# Tuning a nanobody against a Chloroflexota luciferase domain-containing protein

The target, which may be one domain of the full protein: MSVLNAQNQITAAVLSWEGASAVPHRFGGTEYRLGQRELGHIHGDHLVDIPFPSKVRAEIVAAGEAAPHHILPESGWVSFYLREASDIPRAIALLERSYHIALQQRRRRSSAESGS

The starting nanobody (VHH): DVQLVESGGGLVQAGGSLGLSCAASGTTFRVIRVGWYRQAPGKQREMVATSLSEELIRYADSAKGRFTISRDNAKNTVYLQMNSLKPEDTAVYYCNYVYQVTIYSVDRYWGQGTQVTVSS

Computed backbone of the complex, before any changes:
Amino acid sequence: MSVLNAQNQITAAVLSWEGASAVPHRFGGTEYRLGQRELGHIHGDHLVDIPFPSKVRAEIVAAGEAAPHHILPESGWVSFYLREASDIPRAIALLERSYHIALQQRRRRSSAESGS
Amino acid sequence: DVQLVESGGGLVQAGGSLGLSCAASGTTFRVIRVGWYRQAPGKQREMVATSLSEELIRYADSAKGRFTISRDNAKNTVYLQMNSLKPEDTAVYYCNYVYQVTIYSVDRYWGQGTQVTVSS
């Protein structure tokens, strides 16, 4: 199952976020970053893998918004499968959540270094 | 290359309405995201509303239910209709365009800003 042109649409959305970048990922996929931090990646037009802090990941899986990662089910990663066109905005929303968490963690790291 | 012309700002009493517009010219690249941001004195710039591919619209909590972003693609113009204005909406409002240059790159452009002042 896949959604035609999902990789291009999701990549365009992520690139629109300030500080976000995209690079090639293995097997013709795309990896999304904030600086050196990975926000997630997409495999073709069918699967988006996204890392989260463990509490947030547990909430997402419990709410049925994504599945445990397909290879690393005990990790902070989730897998989101693209089966229909309405899954594109859902995948973008999950990636945006990862992006905002990454921004918050960047701000906390900067504040902690100044406060130490 | 790209020029953004904002208009519609001004002075209005609390409870009033204003419509902002931002016309873009000087590019043939596809616009993938448009938005309105604002900055009050002494504060950081904050998102007010963004529109990604027409159907993905986000609003700041402070704007939800009162402000509406819309687009006219034929005129390359984005609008912000602001209703039920409050003194805390006082800020310089900036439009933002993001367009795709390559599969892995975008360019971003900001307007010069238009002042919105809401009096009590």
């Amino acid at each position: 199952m896949s959604v035609l042109n999902a990789q291009n649409q999701i990549t365009a959305a992520v690139l629109s976020w300030e500080g976000a970048s995209a690079v090639p990922h293995r097997f013709g996929g795309t990896e999304y970053r904030l600086g050196q931090r990975e926000l997630g990646h997409i495999h073709g037009d069918h699967l988006v893998d996204i890392p989260f802090p463990s509490k947030v990941r547990a909430e997402i899986v419990a709410a049925g918004e994504a599945a445990p990662h397909h290879i690393l089910p005990e990790s902070g990663w989730v897998s989101f499968y693209l089966r229909e066109a309405s899954d594109i905005p859902r995948a973008i929303a999950l990636l945006e959540r990862s992006y905002h968490i990454a921004l918050q963690q960047r701000r906390r790291r900067s504040s902690a270094e100044s406060g130490s | 290359d790209v020029q953004l012309v904002e208009s519609g700002g001004g002075l209005v009493q609390a409870g009033g309405s204003l419509g902002l517009s931002c016309a873009a010219s000087g590019t043939t690249f596809r616009v993938i995201r448009v938005g309105w941001y604002r900055q009050a004195p002494g504060k950081q710039r904050e998102m007010v509303a963004t529109s990604l591919s027409e159907e993905l619209i986000r609003y700041a909590d402070s704007a939800k239910g009162r402000f509406t972003i819309s687009r006219d693609n034929a005129k390359n113009t984005v609008y912000l209709q602001m209703n039920s204005l409050k003194p805390e909406d006082t800020a310089v409002y900036y439009c933002n365009y993001v367009y795709q240059v390559t599969i892995y790159s975008v360019d971003r452009y900001w307007g010069q800003g238009t002042q919105v002042t809401v009096s009590s």

Numbering runs sequentially along each chain, with no antibody scheme. Nobody has measured binding here, and every structure and effect below comes from computer prediction.

The site on the target includes a helix carrying N8, T11, A12, A13, L15 and S16, the W17 to G19 loop after it, and a strand carrying A22 to P24. Another helical stretch supplies P89, I92 and E96.

In the starting nanobody, CDR1 residues I32 and R33 and CDR3 residue V98 gather around target S16. From CDR2, L52 and R58 reach the I92/E96 helix, while CDR3 residues Y104, V106 and R108 meet the strand, L15 and the loop. Every substitution is in the nanobody, and each mutant is compared with the parent sequence, meaning the best design up to that point.

## CDR3 around the target's L15 and strand

The V106->L change seems to hurt predicted binding. In the parent sequence, V106 rests against target L15, but with leucine the model cannot place the nanobody reliably. Both side chains are hydrophobic, so the likely issue is shape: leucine is longer and branches farther from the backbone.

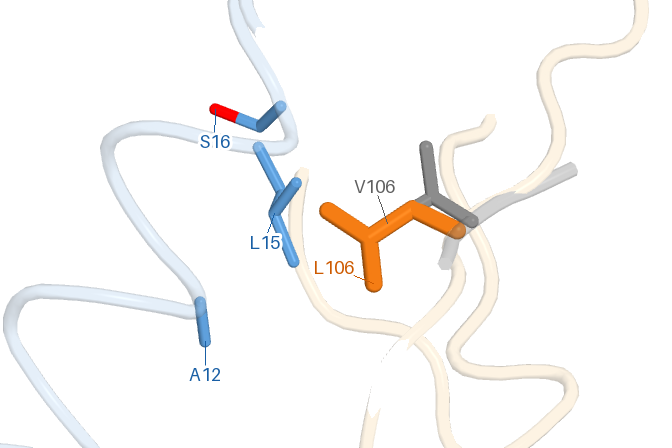
V106->L laid onto the parent's pose near target A12, L15 and S16, with the old side chain gray, the new one orange and target residues blue. Dashes in these pictures mark polar contacts in a single prediction; some don't hold up in repeat predictions, and the text doesn't count them.

The interaction made by the Y104->M mutant is predicted to keep about the strength of the parent sequence. Y104 lies against target A22 and P24, and methionine covers both while adding V23. This nonpolar patch apparently accepts a flexible hydrophobic chain in place of a ring. With no clear gain, tyrosine stays.

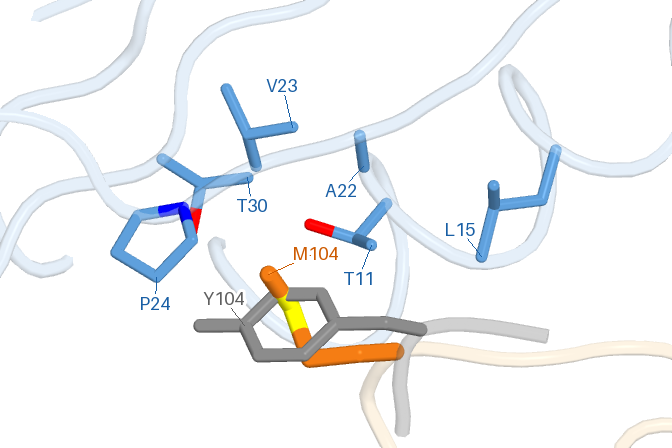
Y104->M with target T11, L15, A22, V23, P24 and T30.

Following S105->Y, predicted binding is reduced. S105 only grazes target L15, yet the tyrosine mutant has no dependable docked structure. So slight a contact explains little, though a large ring may be hard to accommodate between Y104 and V106. Serine stays for now.

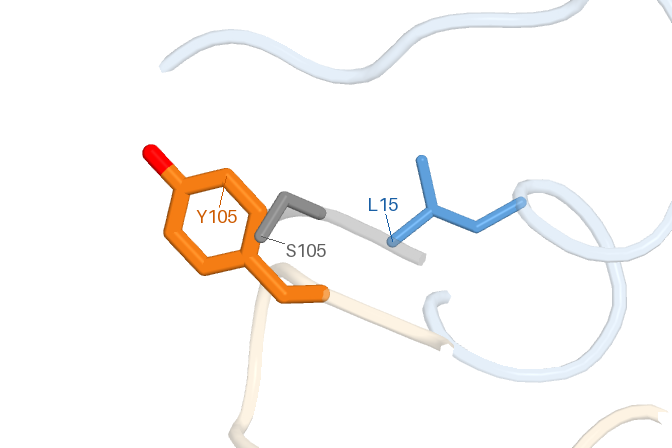
S105->Y beside target L15.

With Y104->N and R108->Y together, modelled binding comes out weaker than for the parent sequence. The first substitution puts a small polar amide where a ring covers target A22 and P24. The second removes an arginine that hydrogen bonds to the backbone of target L15, S16 and W17. No convincing complex emerges, and this pair alone cannot tell us which substitution is responsible.

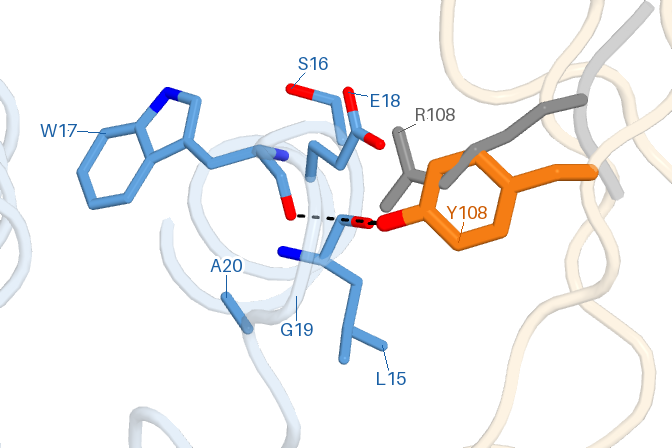
R108->Y with target residues L15 through A20.

Next comes R108->H on its own, and the predicted outcome for binding is a decline. Again the docking is uncertain. Arginine has a long reach and several hydrogen bond donors, which suit the backbone carbonyls exposed where a helix ends. Histidine is shorter and usually neutral, so it probably cannot serve target L15, S16 and W17 at once. The starting design remains the parent sequence.

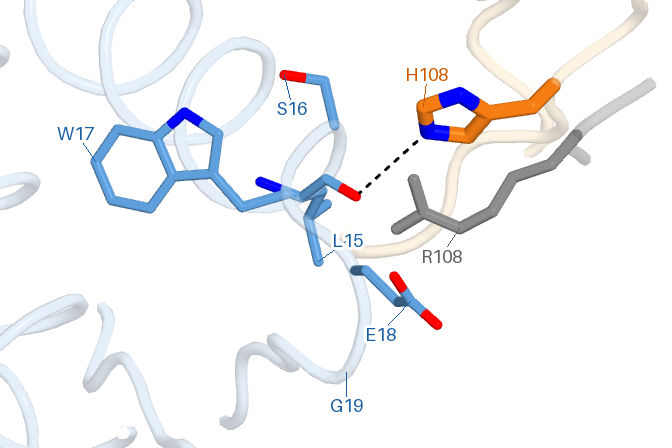
R108->H with target residues L15 through G19.

## CDR2 and CDR3 across the helices

So here's the deal with the L52->Y, I103->Y mutant: it is predicted to bind the target better. In CDR2, L52 sits against target A13 and I92. Tyrosine keeps the A13 contact, gives up I92, and hydrogen bonds to S16 and W17. In CDR3, I103 only skims target N8, T11 and L15, whereas Y103 leans on T11 and hydrogen bonds to N8. Neighboring Y104 also picks up target V23.

Tyrosine plausibly suits both spots because it offers a ring for packing and a hydroxyl for nearby polar groups. The credit cannot be divided, and both substitutions enter the parent sequence.

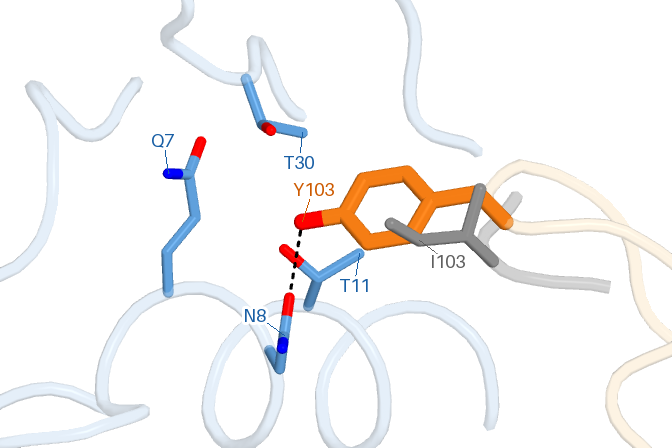
I103->Y with target Q7, N8, T11 and T30.

The Y52->R and R108->S changes together seem to hurt predicted binding badly. Y52 loses the ring that meets target A13, along with the hydroxyl available to S16 and W17. Serine at 108 is too short to reproduce arginine's backbone hydrogen bonds or the salt bridge it makes to target E18 in this parent. The model finds no trustworthy arrangement, and either substitution could be the cause.

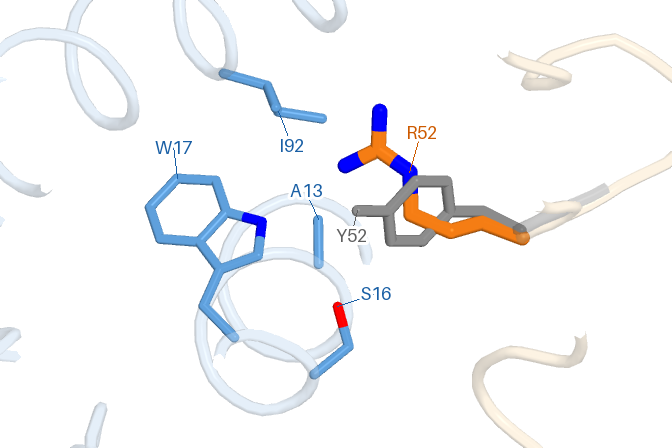
Y52->R laid onto the parent's pose near target A13, S16, W17 and I92.

The interaction made by the R58->Y, V106->D mutant is predicted to lose a great deal of strength against the parent sequence. Tyrosine cannot replace the salt bridge between R58 and target E96, and aspartate brings a charge to the spot where V106 meets the greasy L15. Both look chemically costly, but with no reliable complex and two substitutions, the blame stays unassigned.

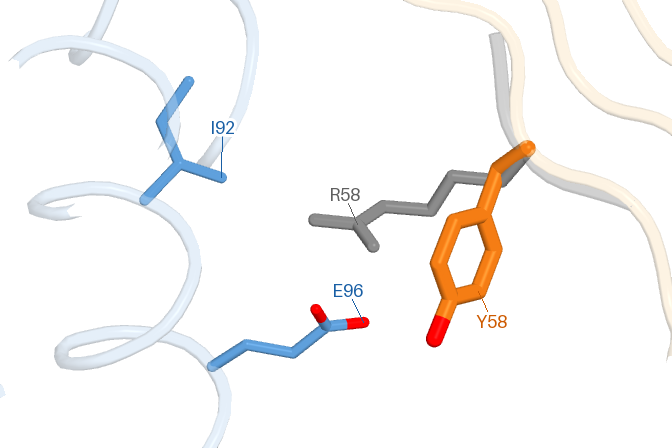
R58->Y laid onto the parent's pose near target I92 and E96.

## CDR3 and CDR1 along the N8 to S16 helix

Following Y104->N, this time alone, predicted binding is reduced. Tyrosine covers target A22, V23 and P24, while asparagine leaves that patch and just brushes L15. Elsewhere, I32 loses its contact with target S16 and Y103 its hydrogen bond to N8. Since methionine is tolerated at 104, I infer that a sizable nonpolar side chain here helps seat the rest of the interface.

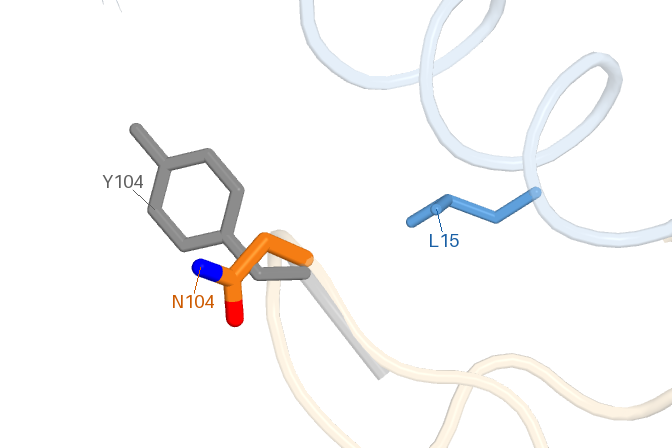
Y104->N near target L15, with the parent laid onto the mutant's pose.

With I32->W and R108->W, modelled binding comes out far weaker than for the parent sequence, and the nanobody has no well-defined placement. I32 lies against the small target residues A12 and S16, where tryptophan may be too bulky. At 108, tryptophan has only one side-chain donor and no positive charge for target E18. The effects cannot be separated, but every mutant lacking R108 has fared worse.

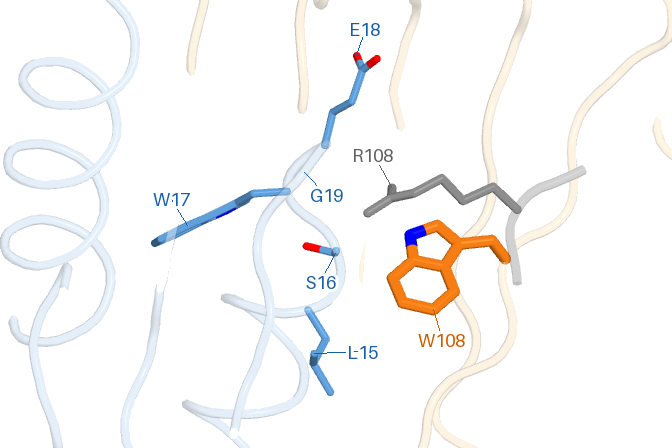
R108->W with target residues L15 through G19.

Now take V106->Y, where the predicted outcome for binding is a steep decline. Valine's contact with target L15 gives way to a complex the model cannot resolve. Together with the leucine result, this suggests a snug space that favors a compact hydrophobic residue, so valine stays.

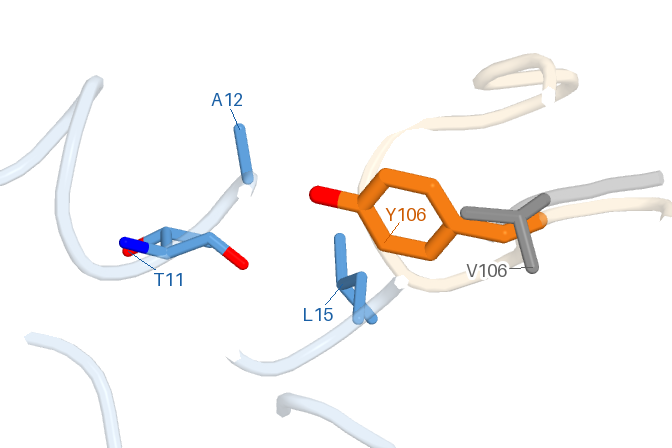
V106->Y laid onto the parent's pose near target T11, A12 and L15.

Here's the deal with the S105->G mutant: it is expected to bind the target better. Serine and glycine both make only glancing contact with target L15, so the contacts don't explain the gain. A subtle adjustment of the CDR3 backbone is one possibility. G105 joins the parent sequence.

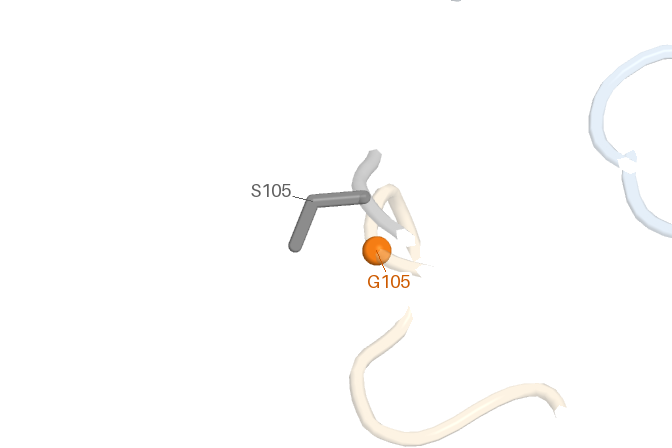
S105->G, with no target residue close enough to be drawn.

The Y103->D change seems to do major harm to predicted binding. Y103 lies against target T11 and hydrogen bonds to N8, but the aspartate mutant cannot be docked with any certainty. Aspartate can accept hydrogen bonds, yet it lacks tyrosine's reach and packing surface, and its charge may be costly to bury.

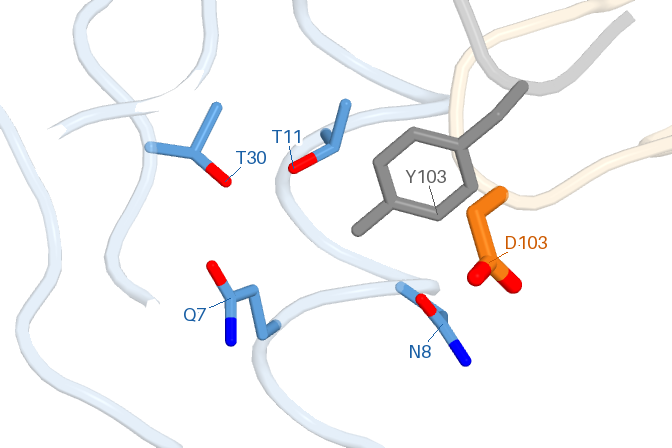
Y103->D with target Q7, N8, T11 and T30.

The interaction made by the Y103->F mutant is predicted to lose strength against the parent sequence. This substitution removes only the hydroxyl. The hydrogen bond to target N8 goes, as does the packing against T11, leaving light touches on N8 and L15. In this parent, the hydroxyl probably helps hold the ring in place, and Y103 is kept.

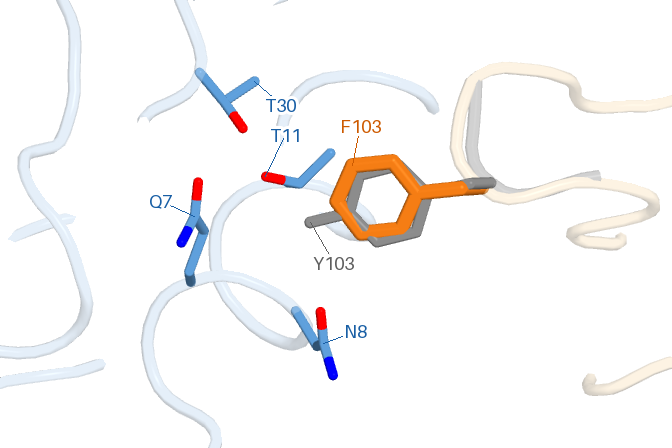
Y103->F with target Q7, N8, T11 and T30.

## The edge of CDR2 and the target's N8

Following I57->L, predicted binding is enhanced. Neither side chain at this CDR2 position makes a consistent contact with the target, and R33 even loses its hydrogen bond to the backbone of target S16. The contacts offer no explanation, although an indirect effect on CDR2 shape is conceivable. L57 is carried forward.

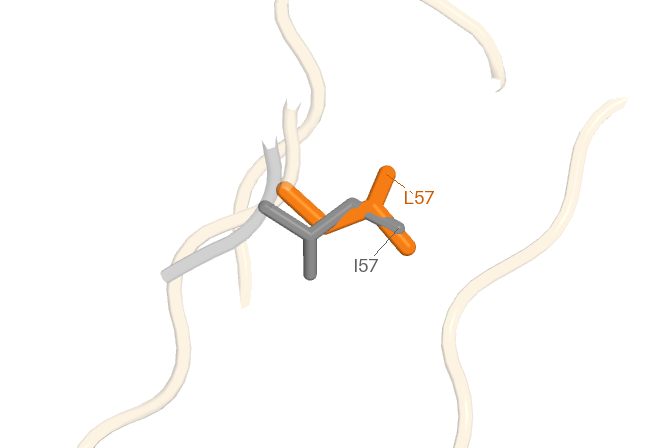
I57->L, with no target residue close enough to be drawn.

With Q100->R and G105->T, modelled binding comes out stronger than for the parent sequence. Q100 hardly reaches target A12 and L15, whereas R100 lies along A12 and hydrogen bonds to both the backbone and side chain of N8. Y103 trades its own hydrogen bond to N8 for packing against it, and Y52 gains contact with target I92.

T105, like glycine, only grazes target L15, which shows that the position can work with a side chain. Arginine's reach and donors offer the more obvious explanation for the gain, but neither substitution is tested alone. Both are kept.

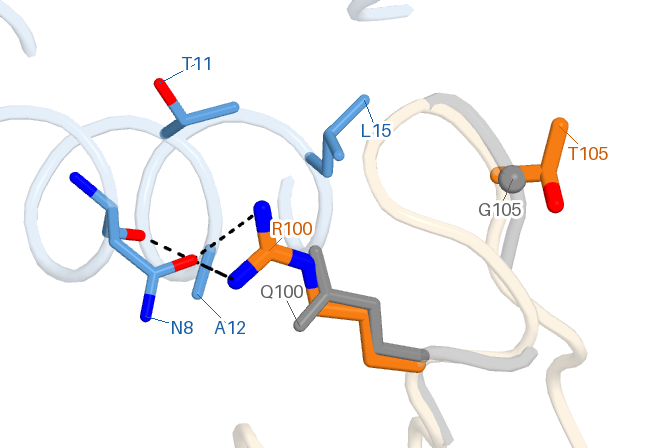
Q100->R and G105->T with target N8, T11, A12 and L15.

## The full interface

That last mutant is the best design overall, with a confidently modelled interface and predicted binding far better than at the start. It carries L52->Y, I57->L, Q100->R, I103->Y and S105->T.

The final sequence: DVQLVESGGGLVQAGGSLGLSCAASGTTFRVIRVGWYRQAPGKQREMVATSYSEELLRYADSAKGRFTISRDNAKNTVYLQMNSLKPEDTAVYYCNYVYRVTYYTVDRYWGQGTQVTVSS

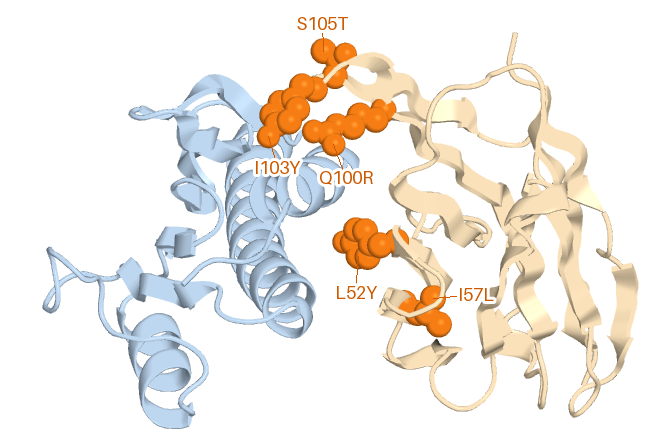
The whole final complex, with the target pale blue, the nanobody pale orange and side chains that differ from the start as orange spheres.

## What this target wants

The predictions favor long hydrogen bond donors at both ends of the target's N8 to S16 stretch. Nanobody R108 engages the L15 to W17 backbone and pairs with E18, while R100 holds N8. Between them, the models prefer tyrosine at 103 against target N8 and T11, and compact valine at 106 against L15. Position 104 wants a large hydrophobic residue, tyrosine or methionine, over target A22 to P24.

In the final model's CDR2, Y52 contacts target A13 and I92 and hydrogen bonds to W17 and E96. L56 meets target P89, and R58 forms a salt bridge with E96. Nanobody I32, R33 and V98 surround target S16. These are sensible to retain, though none is tested individually.

The predictions argue against replacing R108, enlarging V106, putting a small polar residue at 104, or swapping Y103 for aspartate or phenylalanine. They favor a small residue over tyrosine at 105. That position and 57 also show that substitutions with little or no target contact can improve predicted binding.